The target was dynein light chain from Brassica cretica.

Target sequence: MNSTSLNDPHNNRQPRQLPPPPFQRELIIYRKNEVRNAQKKIADQNLKISVRVATEAAESAALDGKTFCIIQLDVGLDAAAVREAVSKVVEKKGMSIMMFSTDEIANKAVVCTGDQATRRH

Starting minibinder sequence: EIRELKINAKEDENSEESFKKLKKIIEKAKEKAEKGDEKFDFKEIIEEFLKEVSENVAAGIEIEQ

The predicted pose of the binder on its target:
Amino acid sequence: MNSTSLNDPHNNRQPRQLPPPPFQRELIIYRKNEVRNAQKKIADQNLKISVRVATEAAESAALDGKTFCIIQLDVGLDAAAVREAVSKVVEKKGMSIMMFSTDEIANKAVVCTGDQATRRH
Amino acid sequence: EIRELKINAKEDENSEESFKKLKKIIEKAKEKAEKGDEKFDFKEIIEEFLKEVSENVAAGIEIEQ
Repeated sequence: MNSTSLNDPHNNRQPRQLPPPPFQRELIIYRKNEVRNAQKKIADQNLKISVRVATEAAESAALDGKTFCIIQLDVGLDAAAVREAVSKVVEKKGMSIMMFSTDEIANKAVVCTGDQATRRH
Repeated sequence: EIRELKINAKEDENSEESFKKLKKIIEKAKEKAEKGDEKFDFKEIIEEFLKEVSENVAAGIEIEQ
């Protein structure tokens, strides 16, 4: 099972050494790419959910005559999704917002605040 | 202005109890906003939240920015 041409010139070692076979390296790379693609899809979903929920909560708070809202979300520790949602509410809805997302397995939380009060006339 | 914070329970045997305290602090902030009383200002709610988290640092809650 000696394939010296498959992936890399570092097959100069003795035949009984234990590097992974070249086809196992390709499988490992393939699995890493699958994980990366899944992580990107999850991040995209978190972003869409975060923006939708924040926008709906801001609209509901505005109908109730409020100038701010405070929301908890379930997007784990995806700080980018939470931050984008806060930014959209402040910039597009003109409302102050505080958002939390927690990860109970990791015992951690992300918190993002956006304050519009300095931009009102 | 947008601010982002990461808040952690310390990695020790008491991490679950520390996180329970954090969840209570979060619920307290949400309740103030939901009551809609005329005197709850957004900046005051944020400042009180940060104060309560800071007071629990010795109890195993940490803030990262």

Every structure and outcome here reflects a model's prediction of the interface, and none was measured in a lab.

Step 1. Predicted affinity following the binder substitutions I7→Y, S15→G and I26→V decreased relative to the starting design, which remained the incumbent. Y7 kept the backbone hydrogen bond to target A109 but lost isoleucine's packing against target V111. G15, lacking a hydroxyl, gave up a hydrogen bond to target N107, while V26 still met target F100.

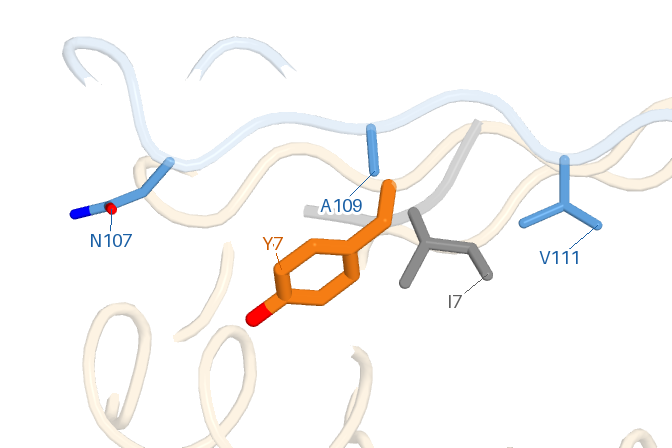
I7→Y near target N107, A109 and V111, with the old side chain gray, the new one orange and target residues blue. In every panel, a dashed line is a polar contact in that particular model; a bond that most other predictions lack is treated as absent in the text.

Step 2. R3→F, E4→L and F42→Y greatly weakened predicted binding and were dropped. No reliable binding arrangement emerged, so the cause was unclear. In the incumbent, R3 paired its backbone with target T113, E4 formed a salt bridge with target R83, and F42 lay against target F68, S96, I97, M98 and D115.

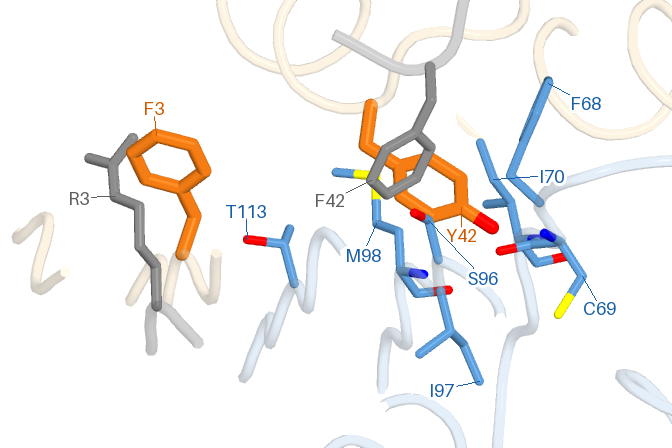
F42→Y and R3→F laid onto the earlier design's pose, near target F68, M98 and T113.

Step 3. Next came L5→M, A9→V and Q65→N, which improved predicted binding and gave a new incumbent. In the binder's first strand, M5 and V9 kept their backbone bonds to target V111 and N107, respectively, and now also packed against those residues. V9 gained further hydrogen bonding to N107, while N65 only grazed target R83. A closer fit along the strand was the likeliest explanation.

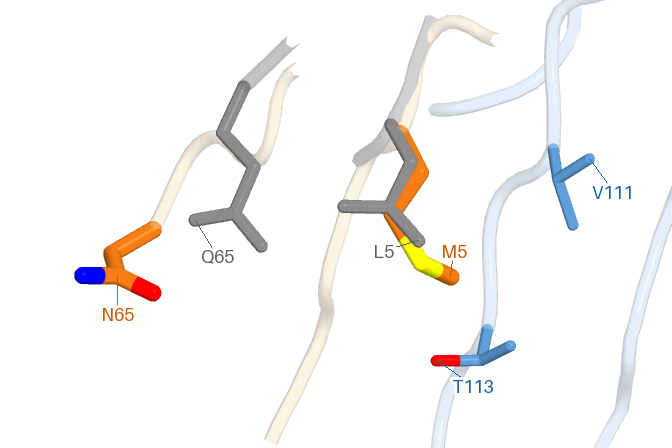
L5→M and Q65→N, shown with target V111 and T113.

Step 4. Predicted affinity after E4→Y, F19→S and E34→W fell below the incumbent's. Y4 traded the salt bridge for packing across target A79, R83 and V110, and W34 kept a backbone bond to target K66. On the binder's first helix, F19 had covered target T102, D103, E104 and N107. Serine scarcely reached E104, a plausible source of the loss.

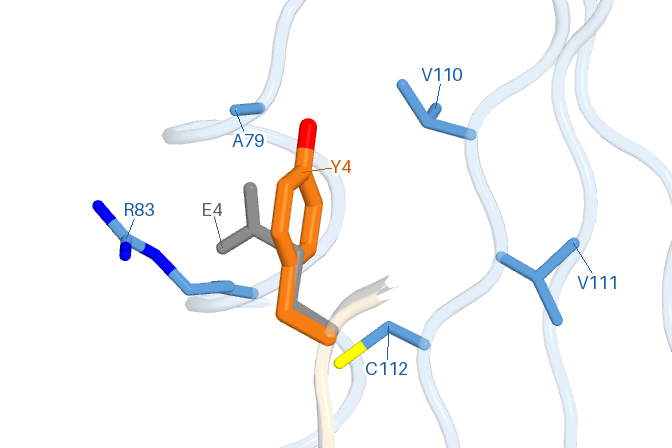
E4→Y near target A79, R83 and V110.

Step 5. E4→S and F19→L sharply weakened predicted binding and were discarded. S4 offered target R83 a hydrogen bond in place of the salt bridge and no longer lay against target A79. L19 reached only target E104, suggesting that a greasy side chain could not simply replace the broad aromatic ring.

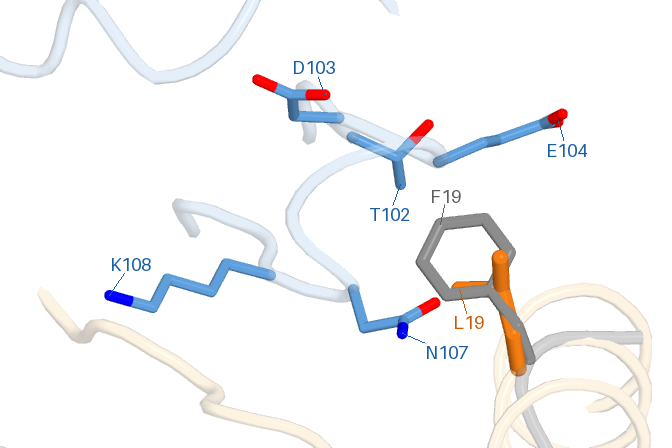
F19→L beside target T102, E104 and N107.

Step 6. The pair V9→D and F42→H made predicted binding much worse than the incumbent's. D9 lost valine's backbone pairing and packing with target N107, making a backbone bond to target K108 instead. H42 hydrogen-bonded to target S96 and D115 but left I97 and M98. Polar bonds apparently did not repay the lost nonpolar contact.

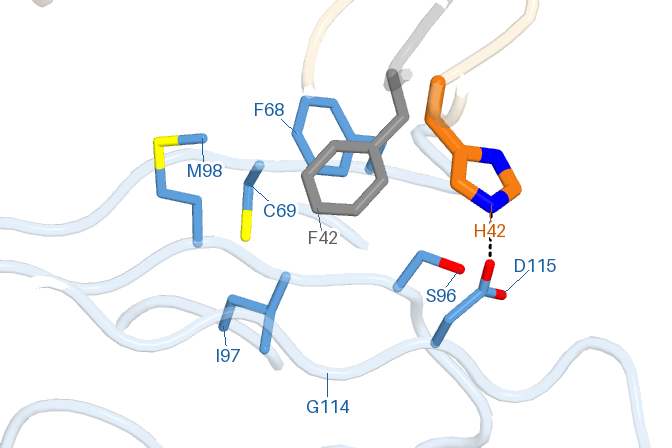
F42→H among target F68, S96, M98 and D115.

Step 7. Predicted affinity following I2→D and I46→H dropped far below the incumbent's. I2 had rested on target R83, V86 and S87. Aspartate abandoned that helix, and neighboring binder E1 lost its backbone bond to target D115, as though the strand's end had loosened. H46 kept isoleucine's contacts with target M98 and T113 and added a hydrogen bond to the latter.

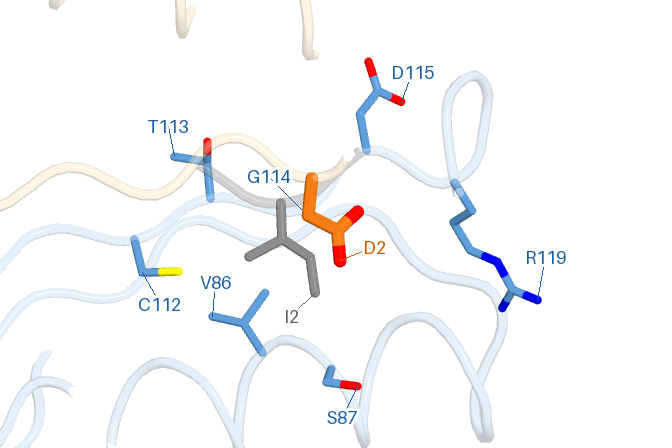
I2→D near target V86, S87 and D115.

Step 8. I26→V, F42→M and K43→Y greatly weakened predicted binding and were not kept. V26 still touched target F100, but M42 lost the ring's contact with target I97 and M98, and uncharged Y43 forfeited a salt bridge to target D115. Binder I45 and I46 also lost packing, suggesting that the second helix sat less snugly.

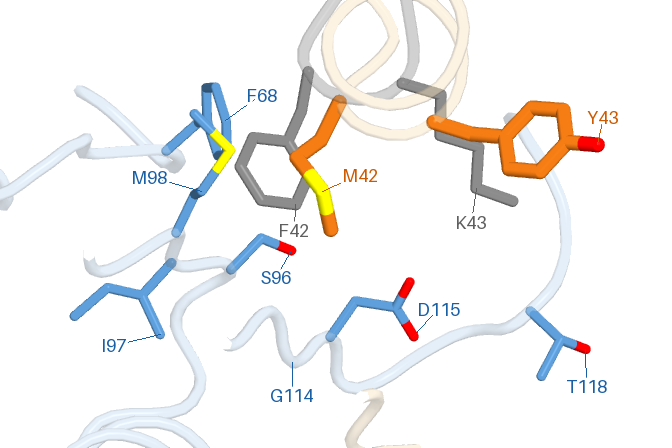
F42→M and K43→Y near target F68, M98 and D115.

Step 9. Then came K6→V, A33→V and E34→Y, which worsened predicted binding, so the incumbent stood. Position 6 stayed peripheral, and Y34 added packing to its backbone bond with target K66. A33 had touched target F68 and I70, whereas V33 met only F68, perhaps because a branched side chain fitted poorly there.

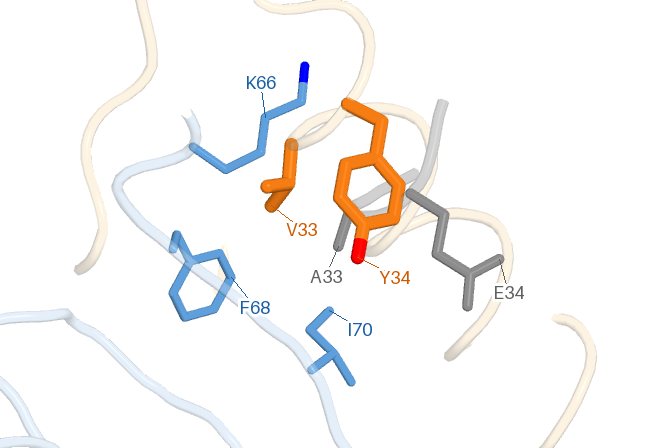
A33→V and E34→Y beside target K66, F68 and I70.

Step 10. Predicted affinity after R3→S and F42→W fell steeply against the incumbent, and the complex could not be modelled with confidence. Tryptophan may have been too large for the site beside target F68 and M98. However, both variants that replaced R3 also replaced F42, so their effects could not be separated.

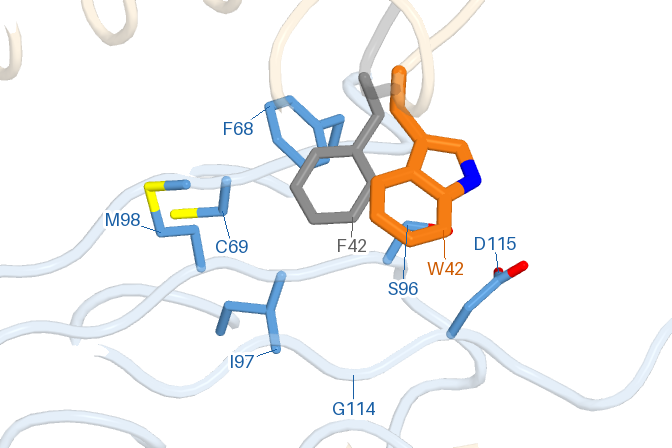
F42→W with target F68, S96 and M98.

Step 11. K6→F, I7→V and A33→I severely weakened predicted binding and were dropped. With no dependable placement of the binder, contacts could not explain the result. Shortening I7, which had lain against target V111, or crowding target F68 and I70 with I33 were both possible causes.

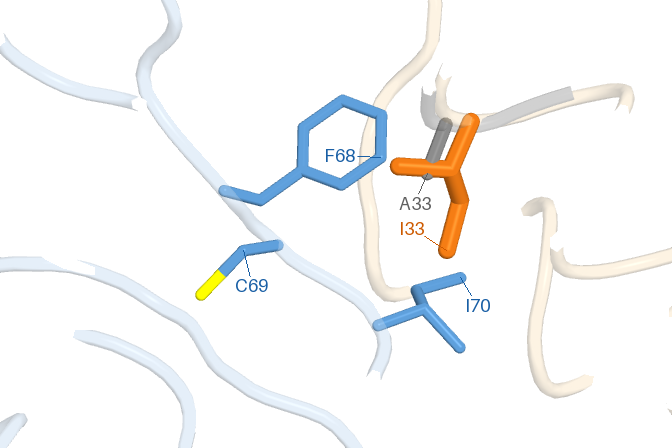
A33→I laid onto the earlier design's pose, beside target F68, C69 and I70.

Step 12. The set E1→R, E4→K and E11→N left predicted binding far worse than the incumbent's, again without a trustworthy arrangement. K4 would put a positive charge where glutamate had paired with target R83, so repulsion was plausible. E1 had bonded to target D115 through its backbone, and E11 had only skimmed the target.

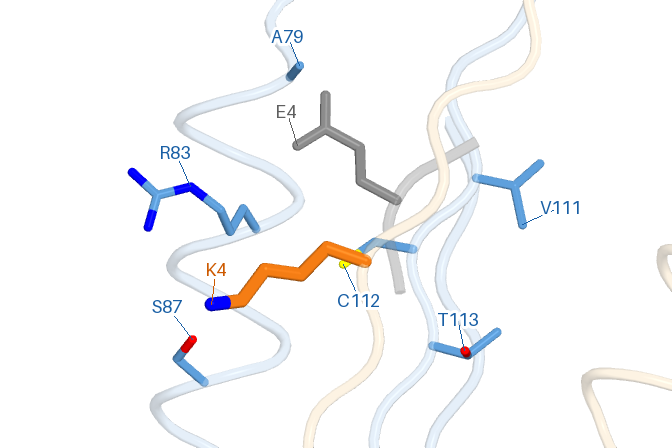
E4→K near target A79, R83 and S87.

Step 13. Predicted affinity following I2→L, F19→A and K30→V decreased, and the incumbent stayed. L2 kept target V86 and S87 but lost R83. A19 retained only target N107 from the ring's footprint, and V30 hardly reached target I70, which lysine had lain against. Thinner packing at all three sites probably contributed.

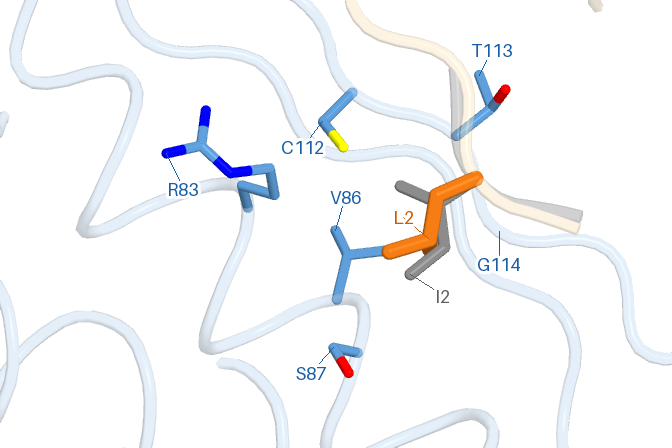
I2→L beside target R83, V86 and S87.

Step 14. K23→Q and K30→I strengthened predicted binding and were carried forward. Q23 exchanged a salt bridge with target E104 for a hydrogen bond to target Q72. I30 extended lysine's contact with target I70 to I71, suggesting that this nonpolar patch suited a hydrophobe longer than valine. The gain came despite binder E16 now sitting near the like charge of target E104.

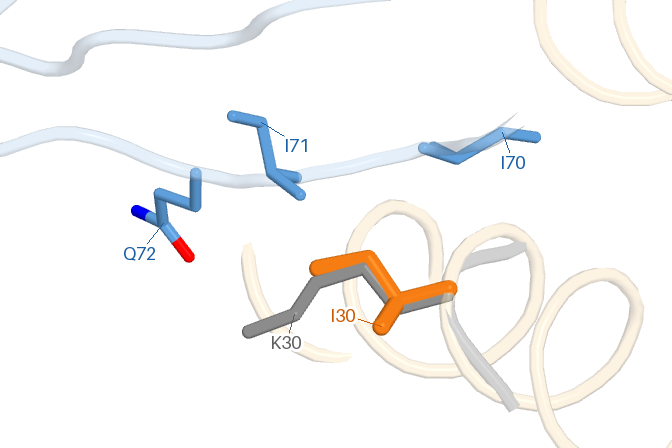
K30→I beside target I70, I71 and Q72.

Step 15. Next were E4→I, M5→W and F19→Y, which left predicted binding about the same, so the incumbent was retained. I4 gave up the bridge to target R83 and nestled against target A79, V110 and C112. W5 reached target T113 as well as V111. Y19 hydrogen-bonded to target T102 and the E104 backbone but no longer packed against N107. The added contacts brought no clear net benefit.

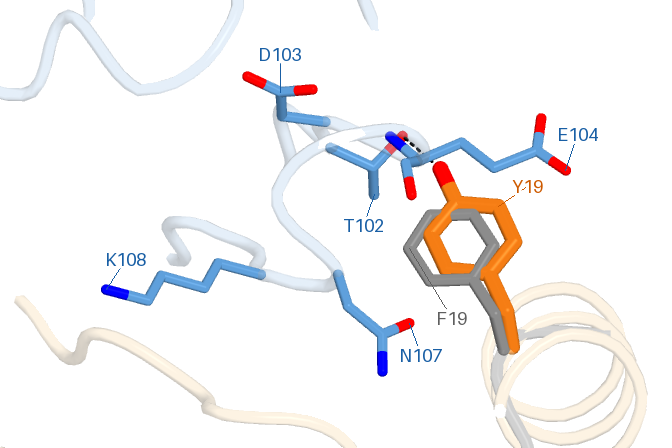
F19→Y near target T102, D103 and E104.

Step 16. Predicted affinity following E1→G, E4→I and K10→E increased, making this variant the incumbent. G1 preserved the backbone bond to target D115, and I4 again exchanged the salt bridge for packing against target A79, V110 and C112. E10 lost a backbone bond to target N107, but binder N8 and F19 gained contact with target K108, and binder E16 no longer sat close to target E104. I4's nonpolar fit may have helped, though it was never tested alone.

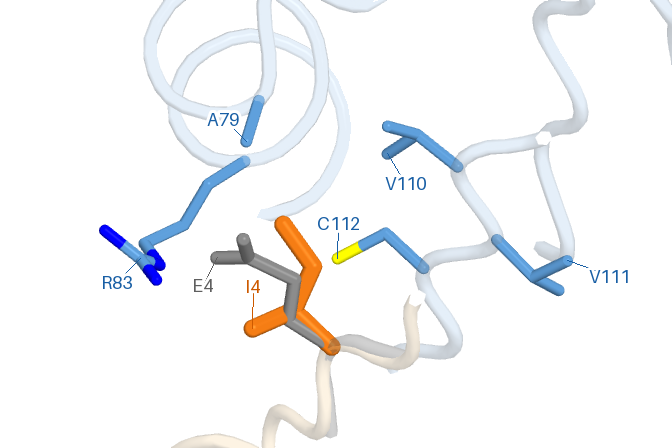
E4→I among target A79, V110 and C112.

That design was the best overall, with a confidently modelled interface and predicted binding far better than at the start. It carried E1→G, E4→I, L5→M, A9→V, K10→E, K23→Q, K30→I and Q65→N.

Final sequence: GIRIMKINVEEDENSEESFKKLQKIIEKAIEKAEKGDEKFDFKEIIEEFLKEVSENVAAGIEIEN

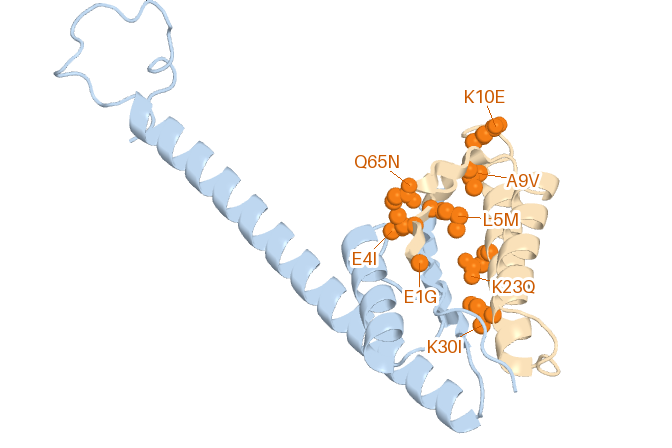
The whole final complex, with the target pale blue, the binder pale orange and side chains that differ from the start as orange spheres.

Because substitutions always came in groups, preferences at single positions remained inferences. The predictions favored a binder strand pairing through positions 1, 3, 5, 7 and 9 with the backbone of target D115, T113, V111, A109 and N107. Its side chains did best when nonpolar: isoleucine at 2 against target V86 and S87, isoleucine at 4 against target A79, V110 and C112, methionine at 5 and isoleucine at 7 on target V111, and valine at 9 on target N107.

On the binder's helices, the predictions favored an aromatic ring at 19 over target T102 and E104, glutamine at 23 for target Q72, isoleucines at 26 and 30 for target F100 and I70, and a small alanine at 33. They also favored phenylalanine at 42 against target F68 and M98, with K43 bridging to target D115. Binder I45, I46 and F49 completed the nonpolar cover of the target's sheet, though I45 and F49 were never varied.

The predictions argued against aspartate at 2 or 9, lysine at 4, losing the ring at 19, enlarging 33, and every tested replacement of I7 or F42. Overall, they favored well-fitted nonpolar packing around an intact strand pairing more than extra polar side-chain bonds.